# Substitutions in a minibinder against Kurthia acylphosphatase

A histidine, set on a helix beside an exposed β-strand, marks the site on Kurthia acylphosphatase addressed by this 75-residue minibinder. Every structure and outcome described here was predicted by computation, and none was measured in an experiment.

Target sequence: MGRLSKWRDDYIVWHANRAQLPPYFEGEHCTQKIRFSGRVQNVGFRLELATLAKRLPLTGTVYNLENGDVEAILQGPSTAIHYVIAHMHQLKRAKVKKITSYELSPIAATKFDITPS

Starting binder sequence: MSDKKLNFTGSQTIEFDIEKGTLELTISTESDGDEFEITFIVPADNLKETLSSIEALKDKARLRLKQKIEEHAKQ

Predicted complex (target, then binder):
Amino acid sequence: MGRLSKWRDDYIVWHANRAQLPPYFEGEHCTQKIRFSGRVQNVGFRLELATLAKRLPLTGTVYNLENGDVEAILQGPSTAIHYVIAHMHQLKRAKVKKITSYELSPIAATKFDITPS
Amino acid sequence: MSDKKLNFTGSQTIEFDIEKGTLELTISTESDGDEFEITFIVPADNLKETLSSIEALKDKARLRLKQKIEEHAKQ
């Protein structure tokens, strides 16, 4: 199980690193709390999101919720946040049914992290 | 130039329901102790297109909310 988990993680990181980056000089700097609902846990969703977000001018975190959703706090240009949302919606390993975004006040995060599940 | 964007101290919520193909935008704020809210529900068949135009929709909602506040202040 550990070796299969490592190979899956390596694939997820590789997949996220192949994404074409948007022009992130556009859009308002904002902070959003985004909830993804559907079949989104146990499919490498958090690792894909975090790997992608670290390549963008974004700070924040991503974590699982007990109800089966994945939640992320993303701070940065709105176009970078939107790119992450669209990328995660298209992820073939998952099935996103609903996306909720709530705007927050700025946070003190200086990097992007995964919160342990 | 007058306030190009409203200085909101309230909240903004967006919900994409992918199965229904809808986007619901709710913006609320407080002015002089009163709470004001506007909700737009629009078709959202394509997530990328909806996201590319979302800032324009937010601006329309903020303008409508500003108008509601101003109309209330006349009463």
């Amino acid at each position: 199980m550990g070796r299969l988990s490592k190979w899956r993680d390596d694939y997820i990181v590789w997949h996220a690193n192949r994404a074409q980056l948007p022009p992130y000089f556009e859009g308002e700097h904002c902070t959003q709390k985004i909830r993804f609902s559907g079949r989104v846990q146990n499919v490498g969703f958090r690792l894909e999101l975090a790997t992608l977000a670290k390549r963008l001018p974004l700070t924040g975190t991503v974590y699982n919720l007990e109800n089966g959703d994945v939640e992320a706090i993303l701070q940065g240009p709105s176009t970078a946040i939107h790119y992450v949302i669209a990328h995660m919606h298209q992820l073939k390993r998952a099935k996103v049914k609903k996306i909720t975004s709530y705007e927050l006040s700025p946070i003190a995060a200086t990097k992007f992290d995964i919160t342990p599940s | 130039m007058s306030d190009k964007k409203l200085n909101f101290t309230g909240s903004q919520t967006i919900e994409f329901d992918i199965e229904k193909g809808t986007l619901e935008l709710t913006i609320s704020t407080e002015s002089d102790g009163d709470e004001f809210e506007i909700t737009f529900i629009v078709p959202a068949d394509n997530l990328k297109e909806t996201l590319s135009s979302i800032e324009a929709l937010k601006d329309k909602a903020r303008l409508r909310l500003k108008q509601k506040i101003e109309e209330h202040a006349k009463q």

In the starting model, the binder's first strand paired with the target's exposed strand, which ran from Val96 to Glu103. The binder's first helix laid Leu47, Lys48 and Leu51 against the target helix carrying His82, Ile85, Ala86 and His89. Each design was made from, and compared with, the best one so far, called the parent. Substitutions were carried forward only when a design became the new parent.

## 1. p.Lys58Asp

With p.Lys58Asp, in the binder's first helix, the design ranked far worse than the starting sequence. Lys58 had only grazed target Gln32, yet the variant could not be placed reliably on the target. Aspartate reverses the charge and is a poor helix former, so the binder's own fold may have suffered. The slight original contact does not explain so large a loss.

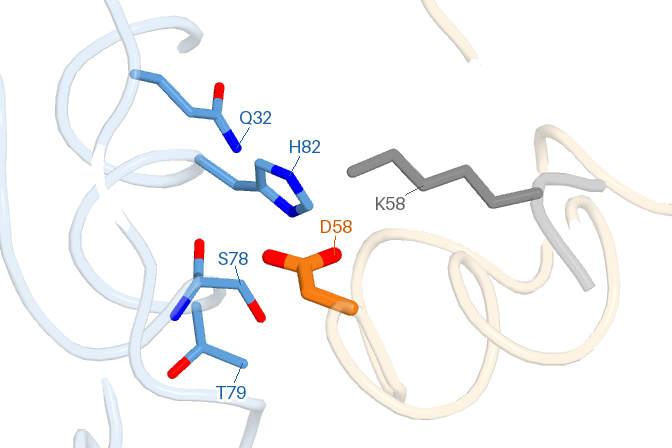
The p.Lys58Asp variant is overlaid on the parent's pose near target Gln32, Ser78, Thr79 and His82, with the old side chain gray, the new one orange and target residues blue. The close-ups each come from a single predicted structure, whose polar contacts are dashed; the text follows the consensus of the predictions, so the two can differ.

## 2. p.Ile14Ala

Predicted affinity rose with p.Ile14Ala, and this design became the parent. Position 14, in the binder's first strand, kept its backbone hydrogen bond to target Ser101, while binder Leu51 gained a backbone hydrogen bond to target His82. The isoleucine side chain had made no steady target contact, and trimming it may have let the binder settle differently.

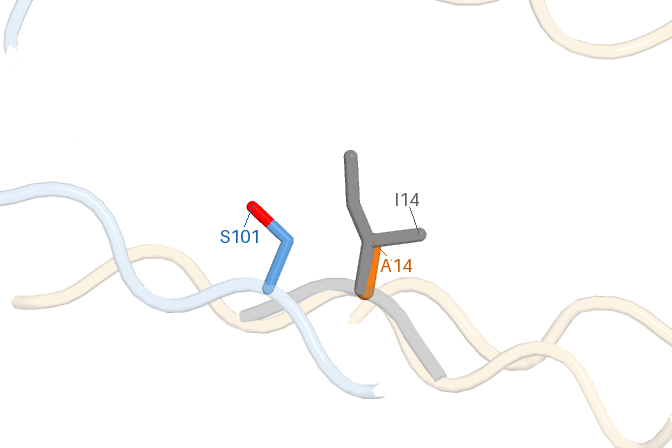
The p.Ile14Ala substitution is shown beside target Ser101.

## 3. p.Glu15Trp

The strand substitution p.Glu15Trp was computed to be strongly unfavorable. Glu15 had lain against target Lys98 and formed a salt bridge with it. Tryptophan still touched the lysine but could not pair with its charge. The lost ion pair, perhaps together with the added bulk, is a likely cause.

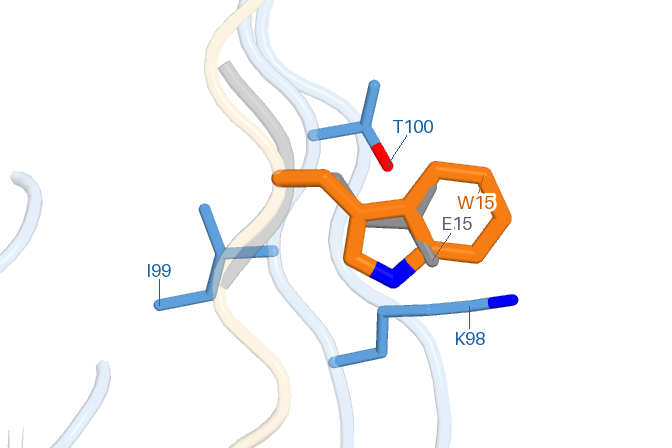
Target Lys98, Ile99 and Thr100 are drawn around p.Glu15Trp.

## 4. p.Glu15Ser, p.Glu19Tyr and p.Lys48Tyr

Combining p.Glu15Ser, p.Glu19Tyr and p.Lys48Tyr gave a design that ranked worse than the parent. Ser15 exchanged the packing and salt bridge with target Lys98 for a hydrogen bond to Thr100. In the loop after the binder's strand, Tyr19 stayed against target Lys97 and added a hydrogen bond to Lys95, while Tyr48 preserved the helix contact with target Ala86. Binder Phe16 also lost its packing against target Ile99. The missing salt bridge echoed design 3, although no single substitution could be blamed.

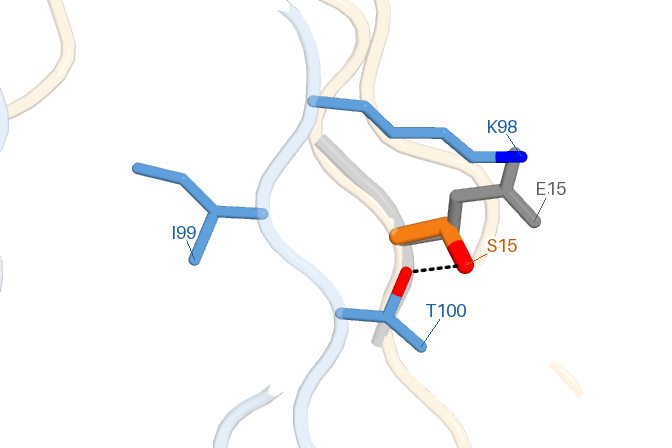
The p.Glu15Ser substitution appears with target Lys98, Ile99 and Thr100.

## 5. p.Ile18Leu, p.Glu19Ile and p.Lys58Tyr

Predicted affinity fell sharply when p.Ile18Leu, p.Glu19Ile and p.Lys58Tyr were made together. In the parent's loop, Ile18 had touched target His89 and Lys97 and shared a backbone hydrogen bond with the latter, and Glu19 had also rested on that lysine. Binder Lys58 had just reached target Gln32 and Glu103. No dependable bound arrangement emerged for the variant, so the loss could not be traced to a particular contact.

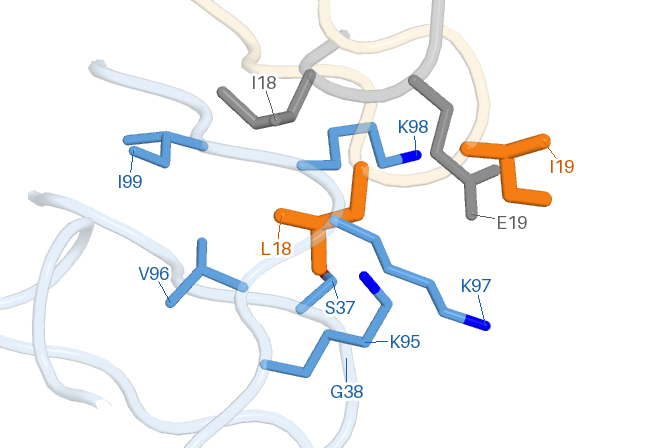
The p.Ile18Leu and p.Glu19Ile substitutions are superimposed on the parent's pose near target Lys95, Val96, Lys97, Lys98 and Ile99.

## 6. p.Ser11Thr, p.Thr13Lys and p.Ile18Phe

The design carrying p.Ser11Thr, p.Thr13Lys and p.Ile18Phe ranked better and became the parent, with Ala14 retained. On the binder's strand, Thr11 brushed target Tyr102, where serine had made no lasting contact. Lys13 kept its predecessor's contact with Tyr102 and also reached target Thr100.

In the loop, Phe18 kept the backbone bond to target Lys97 and spread its packing beyond His89 and Lys97 to Val96, Lys98 and Ile99. A broad nonpolar ring plausibly suits this groove between helix and strand, though the gain belonged to the substitutions as a group. It came even though binder Glu19 stopped resting on target Lys97 and binder Leu51 lost its backbone bond to target His82.

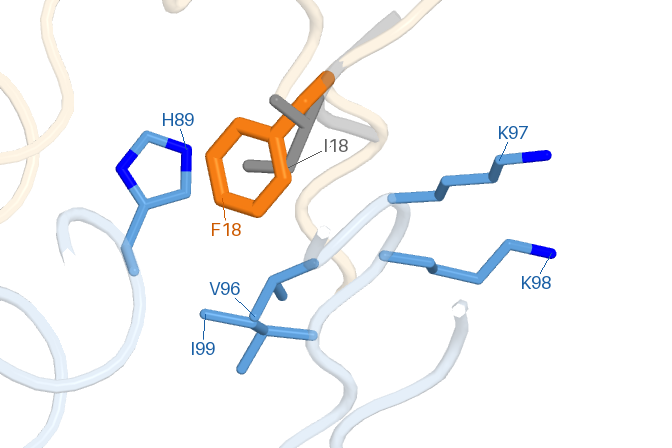
The p.Ile18Phe substitution is shown among target His89, Val96, Lys97, Lys98 and Ile99.

## 7. p.Phe18Asn

The loop substitution p.Phe18Asn lowered predicted affinity. Asparagine hydrogen-bonded to target His89 and the backbone of Val96, and it kept the backbone bond to Lys97, but its packing shrank to Lys97 alone. Polar groups must give up water to form such bonds, so these probably could not repay the lost nonpolar contact.

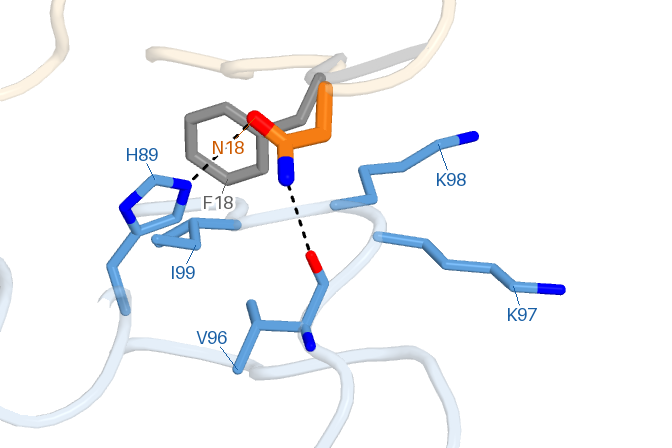
Target His89 and Val96 through Ile99 surround p.Phe18Asn.

## 8. p.Phe18His

At the same position, p.Phe18His was computed to be unfavorable. Histidine formed a hydrogen bond with target His89 and retained the backbone bond to Lys97, but it too lay against only that lysine. A new contact between binder Phe16 and target His89 did not make up the difference. A ring alone was apparently insufficient, suggesting that the groove prefers a hydrophobic occupant.

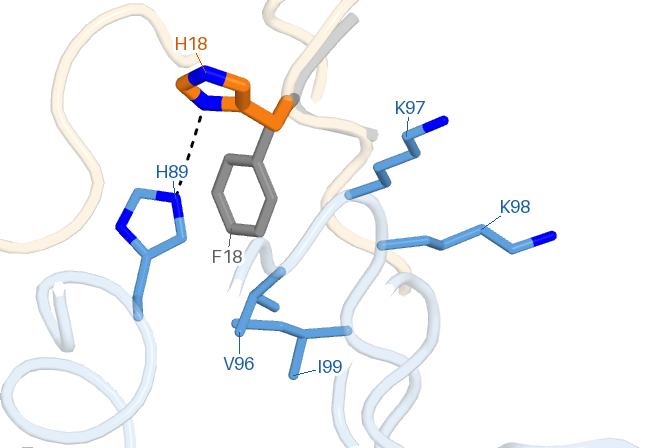
The p.Phe18His substitution is drawn with target His89 and Val96 through Ile99.

## 9. p.Glu15Ala, p.Phe16Trp and p.Leu51Ala

Together, p.Glu15Ala, p.Phe16Trp and p.Leu51Ala ranked far worse than the parent. Ala15 gave up the packing and salt bridge with target Lys98, as well as the hydrogen bond that Glu15 made to Thr100 in this parent. Trp16 reproduced phenylalanine's backbone bond and packing with target Ile99. On the helix, Ala51 still met target His82 but no longer reached Ile85.

Elsewhere, binder Asp17 gained contact with target Lys98, and binder Leu47 with Ile85 and Ala86, while binder Lys13 and Lys48 left target Thr100 and Ala86, respectively. Shortening side chains on both strand and helix probably hurt, but a cost from tryptophan could not be excluded.

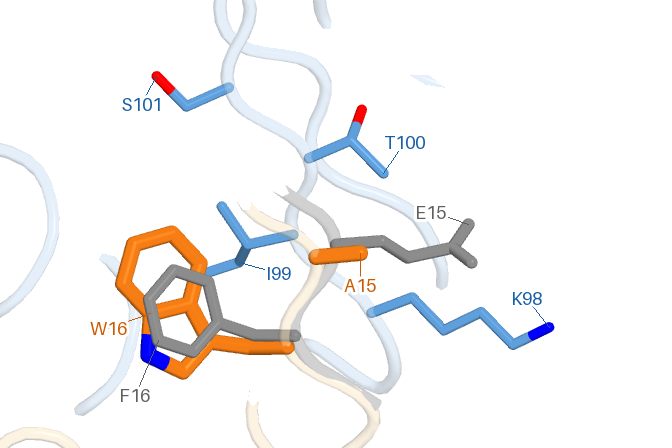
The p.Phe16Trp and p.Glu15Ala substitutions appear beside target Lys98, Ile99, Thr100 and Ser101.

## 10. p.Gln12Lys

With p.Gln12Lys, early in the binder's strand, predicted affinity fell. Lysine kept the backbone hydrogen bond to target Glu103 and added packing and a salt bridge with the same residue. These contacts do not account for the result, a reminder that an extra ion pair need not improve a design.

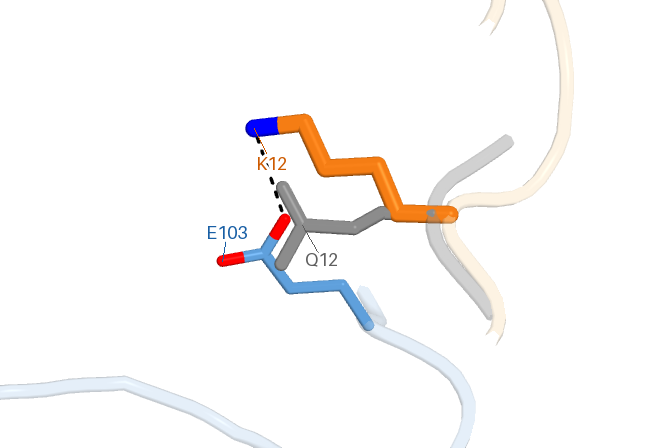
The p.Gln12Lys substitution is shown next to target Glu103.

## 11. p.Asp32Gly

The substitution p.Asp32Gly left the ranking essentially unchanged and was not carried forward. This binder loop position had no persistent contact with the target as either aspartate or glycine, consistent with its lying outside the interface.

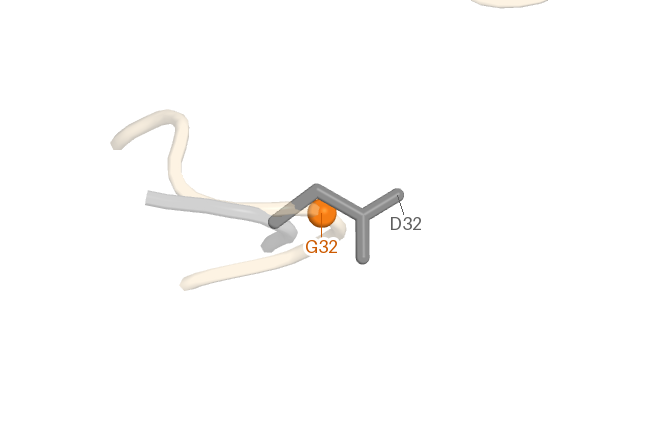
The p.Asp32Gly substitution is shown with no target residue near enough to draw.

## 12. p.Glu15Asp, p.Leu51Met and p.Ile54Tyr

The combination of p.Glu15Asp, p.Leu51Met and p.Ile54Tyr was computed to be highly unfavorable. Asp15 kept the salt bridge to target Lys98, but the shorter side chain lost both the packing against it and the hydrogen bond to Thr100. On the helix, Met51 held target His82 and lost Ile85, while Tyr54 only skimmed His82, as isoleucine had.

Binder Gly10 gained a backbone bond to target Glu103, binder Glu19 again lay on target Lys97, and binder Leu47 replaced Lys48 against target Ala86. Preserving the charge at position 15 did not protect this design. Side-chain reach and shape may have mattered, though the individual effects were not separated.

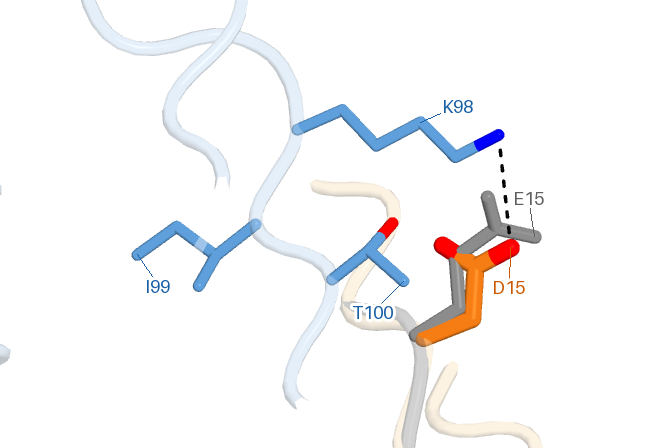
Target Lys98, Ile99 and Thr100 are shown with p.Glu15Asp.

## 13. p.Lys13Thr, p.Phe18Leu and p.Lys48Glu

A design with p.Lys13Thr, p.Phe18Leu and p.Lys48Glu ranked worse. Thr13 stayed against target Tyr102 but fell short of Thr100. Leu18 retained all of phenylalanine's contacts except that with target Lys98. Glu48 remained on target Ala86 and added a hydrogen bond to Gln90. Binder Glu19 regained its packing with target Lys97, and binder Leu51 its backbone bond to target His82. With gains and losses so mixed, this design alone did not identify the cause.

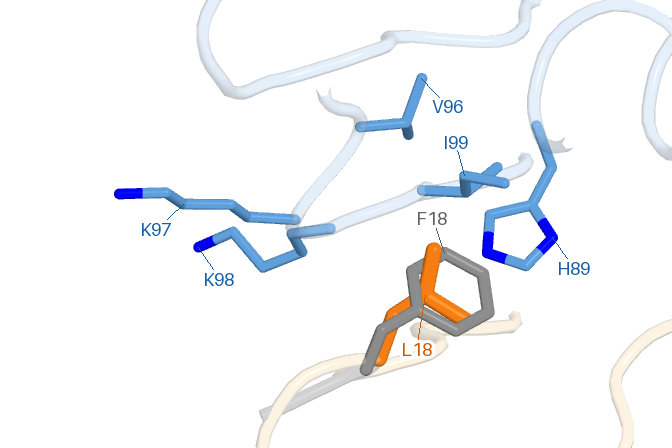
The p.Phe18Leu substitution appears among target His89 and Val96 through Ile99.

## 14. p.Lys48Thr

After p.Lys48Thr, predicted affinity stayed about level, and the parent was retained. Lysine had rested against target Ala86, whereas threonine made only glancing contact. That helix contact therefore seemed to contribute little.

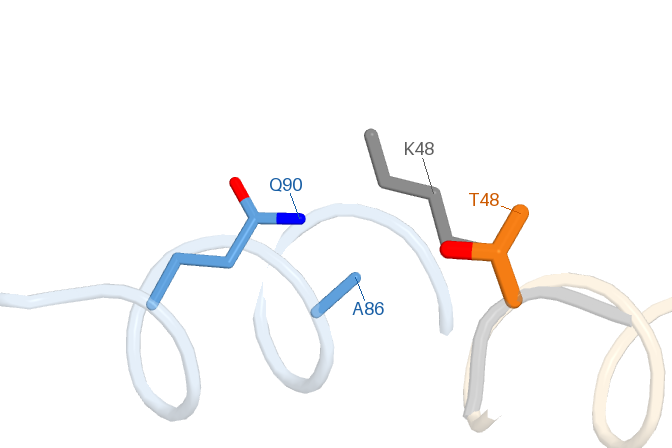
The p.Lys48Thr substitution is drawn near target Ala86 and Gln90.

## 15. p.Lys13Glu

The charge reversal p.Lys13Glu was computed to be unfavorable. Glutamate lay against target Thr100 and Tyr102 just as lysine had, so the contacts offer no explanation. One possibility is that another negative charge sat poorly beside binder Glu15, on the same face of the strand.

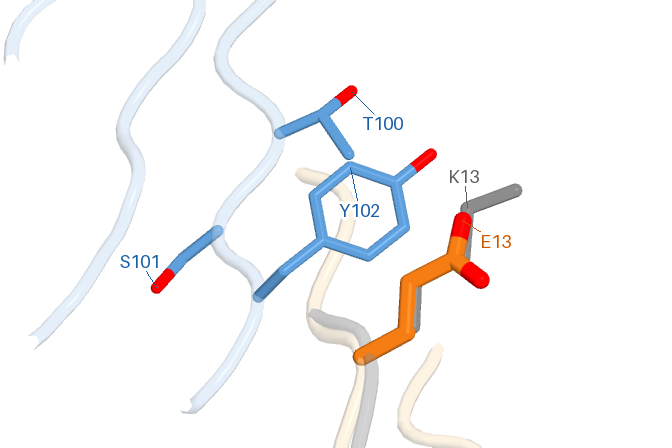
Target Thr100, Ser101 and Tyr102 accompany p.Lys13Glu.

## 16. p.Gln12Phe, p.Lys13Ser and p.Phe16Lys

With p.Gln12Phe, p.Lys13Ser and p.Phe16Lys, all in the pairing strand, the design ranked far worse. In the parent, Gln12 and Phe16 had made backbone bonds to target Glu103 and Ile99, respectively. The Phe16 ring had also covered Ile99, and Lys13 had spanned target Thr100 and Tyr102. The variant yielded no trustworthy model of the complex. Placing a charge against nonpolar Ile99 is a plausible cause, but it was not tested alone.

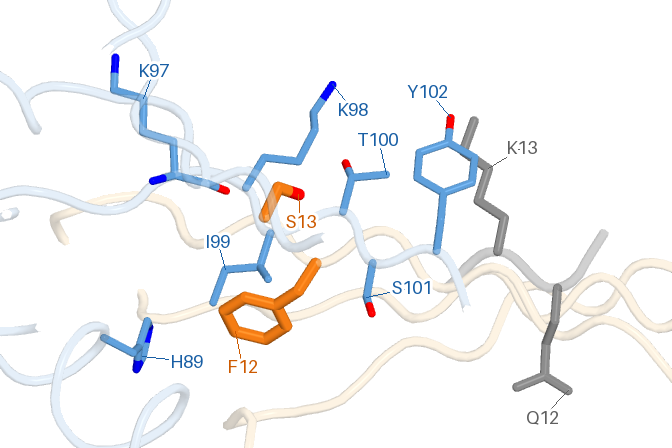
The p.Gln12Phe and p.Lys13Ser substitutions are overlaid on the parent's pose with target His89 and Lys97 through Tyr102.

## 17. p.Leu51Gln

The helix substitution p.Leu51Gln made predicted affinity fall. Glutamine stayed against target His82 and hydrogen-bonded to its backbone, but lost contact with Ile85. Binder Leu47 picked up target Ile85 and Ala86, while binder Glu15 lost its salt bridge to target Lys98. Alanine and methionine had also missed Ile85 in earlier combinations, suggesting that leucine's branched, nonpolar shape fits this patch particularly well.

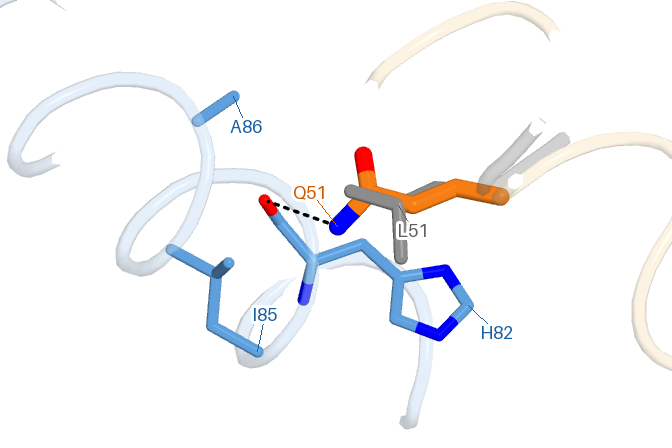
The p.Leu51Gln substitution is shown with target His82, Ile85 and Ala86.

## 18. p.Phe18Leu

On its own, p.Phe18Leu ranked about the same as the parent and was not adopted. Leucine lost contact with target Lys98 but still nestled against His89, Val96, Lys97 and Ile99 and kept the backbone bond to Lys97. Binder Glu19 and Leu51 regained the same contacts as in design 13.

Aromaticity thus appeared dispensable at position 18, provided the side chain was sizeable and hydrophobic. The result also pointed to p.Lys13Thr, p.Lys48Glu or a combined effect as the source of the loss in design 13.

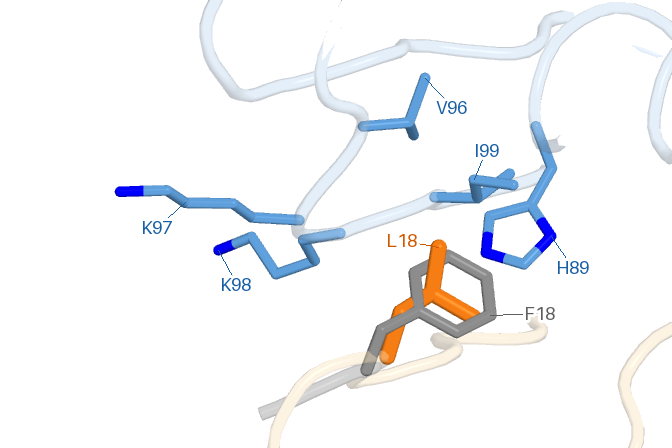
Target His89 and Val96 through Ile99 are drawn around p.Phe18Leu.

## The final design and what the target wants

The best design overall was design 6, which ranked far better than the start and had a confidently predicted interface. It carried p.Ser11Thr, p.Thr13Lys, p.Ile14Ala and p.Ile18Phe.

Final binder sequence: MSDKKLNFTGTQKAEFDFEKGTLELTISTESDGDEFEITFIVPADNLKETLSSIEALKDKARLRLKQKIEEHAKQ

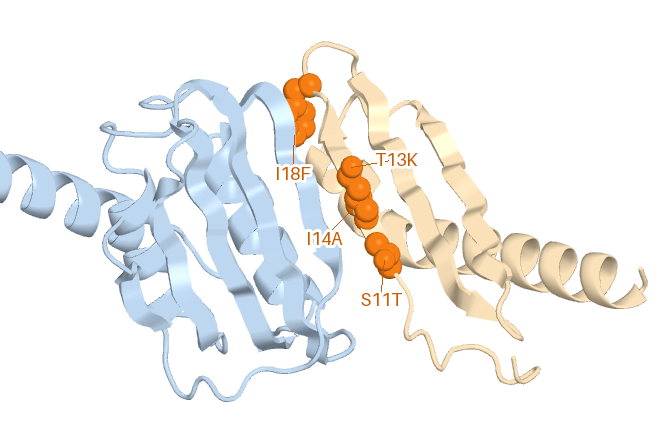
The whole final complex is shown with the target pale blue, the binder pale orange and the side chains that differ from the start as orange spheres.

The predictions favored a binder that extended the target's sheet, with the backbones of binder positions 12, 14, 16 and 18 bonded to target Glu103, Ser101, Ile99 and Lys97. Along that binder strand, they preferred glutamine to lysine at 12, lysine to glutamate at 13, and small alanine to isoleucine at 14. Position 15 did best with glutamate, which had both the charge for target Lys98 and the reach for Thr100. Binder Phe16 supplied a nonpolar cover for target Ile99, and binder Glu19 formed a salt bridge with target Lys97, though neither was varied alone.

Hydrophobic side chains were favored where the binder met the target helix: phenylalanine or leucine at 18, in the groove beside target His89, and leucine at 51, against target His82 and Ile85. Binder Leu47 also contacted His89 but was never substituted. Position 48 tolerated threonine, and position 32 tolerated glycine.

The predictions argued against polar replacements at binder positions 18 and 51, even those that added hydrogen bonds, and against giving up Glu15. They also strongly disfavored aspartate at helix position 58, despite its marginal contact with the target.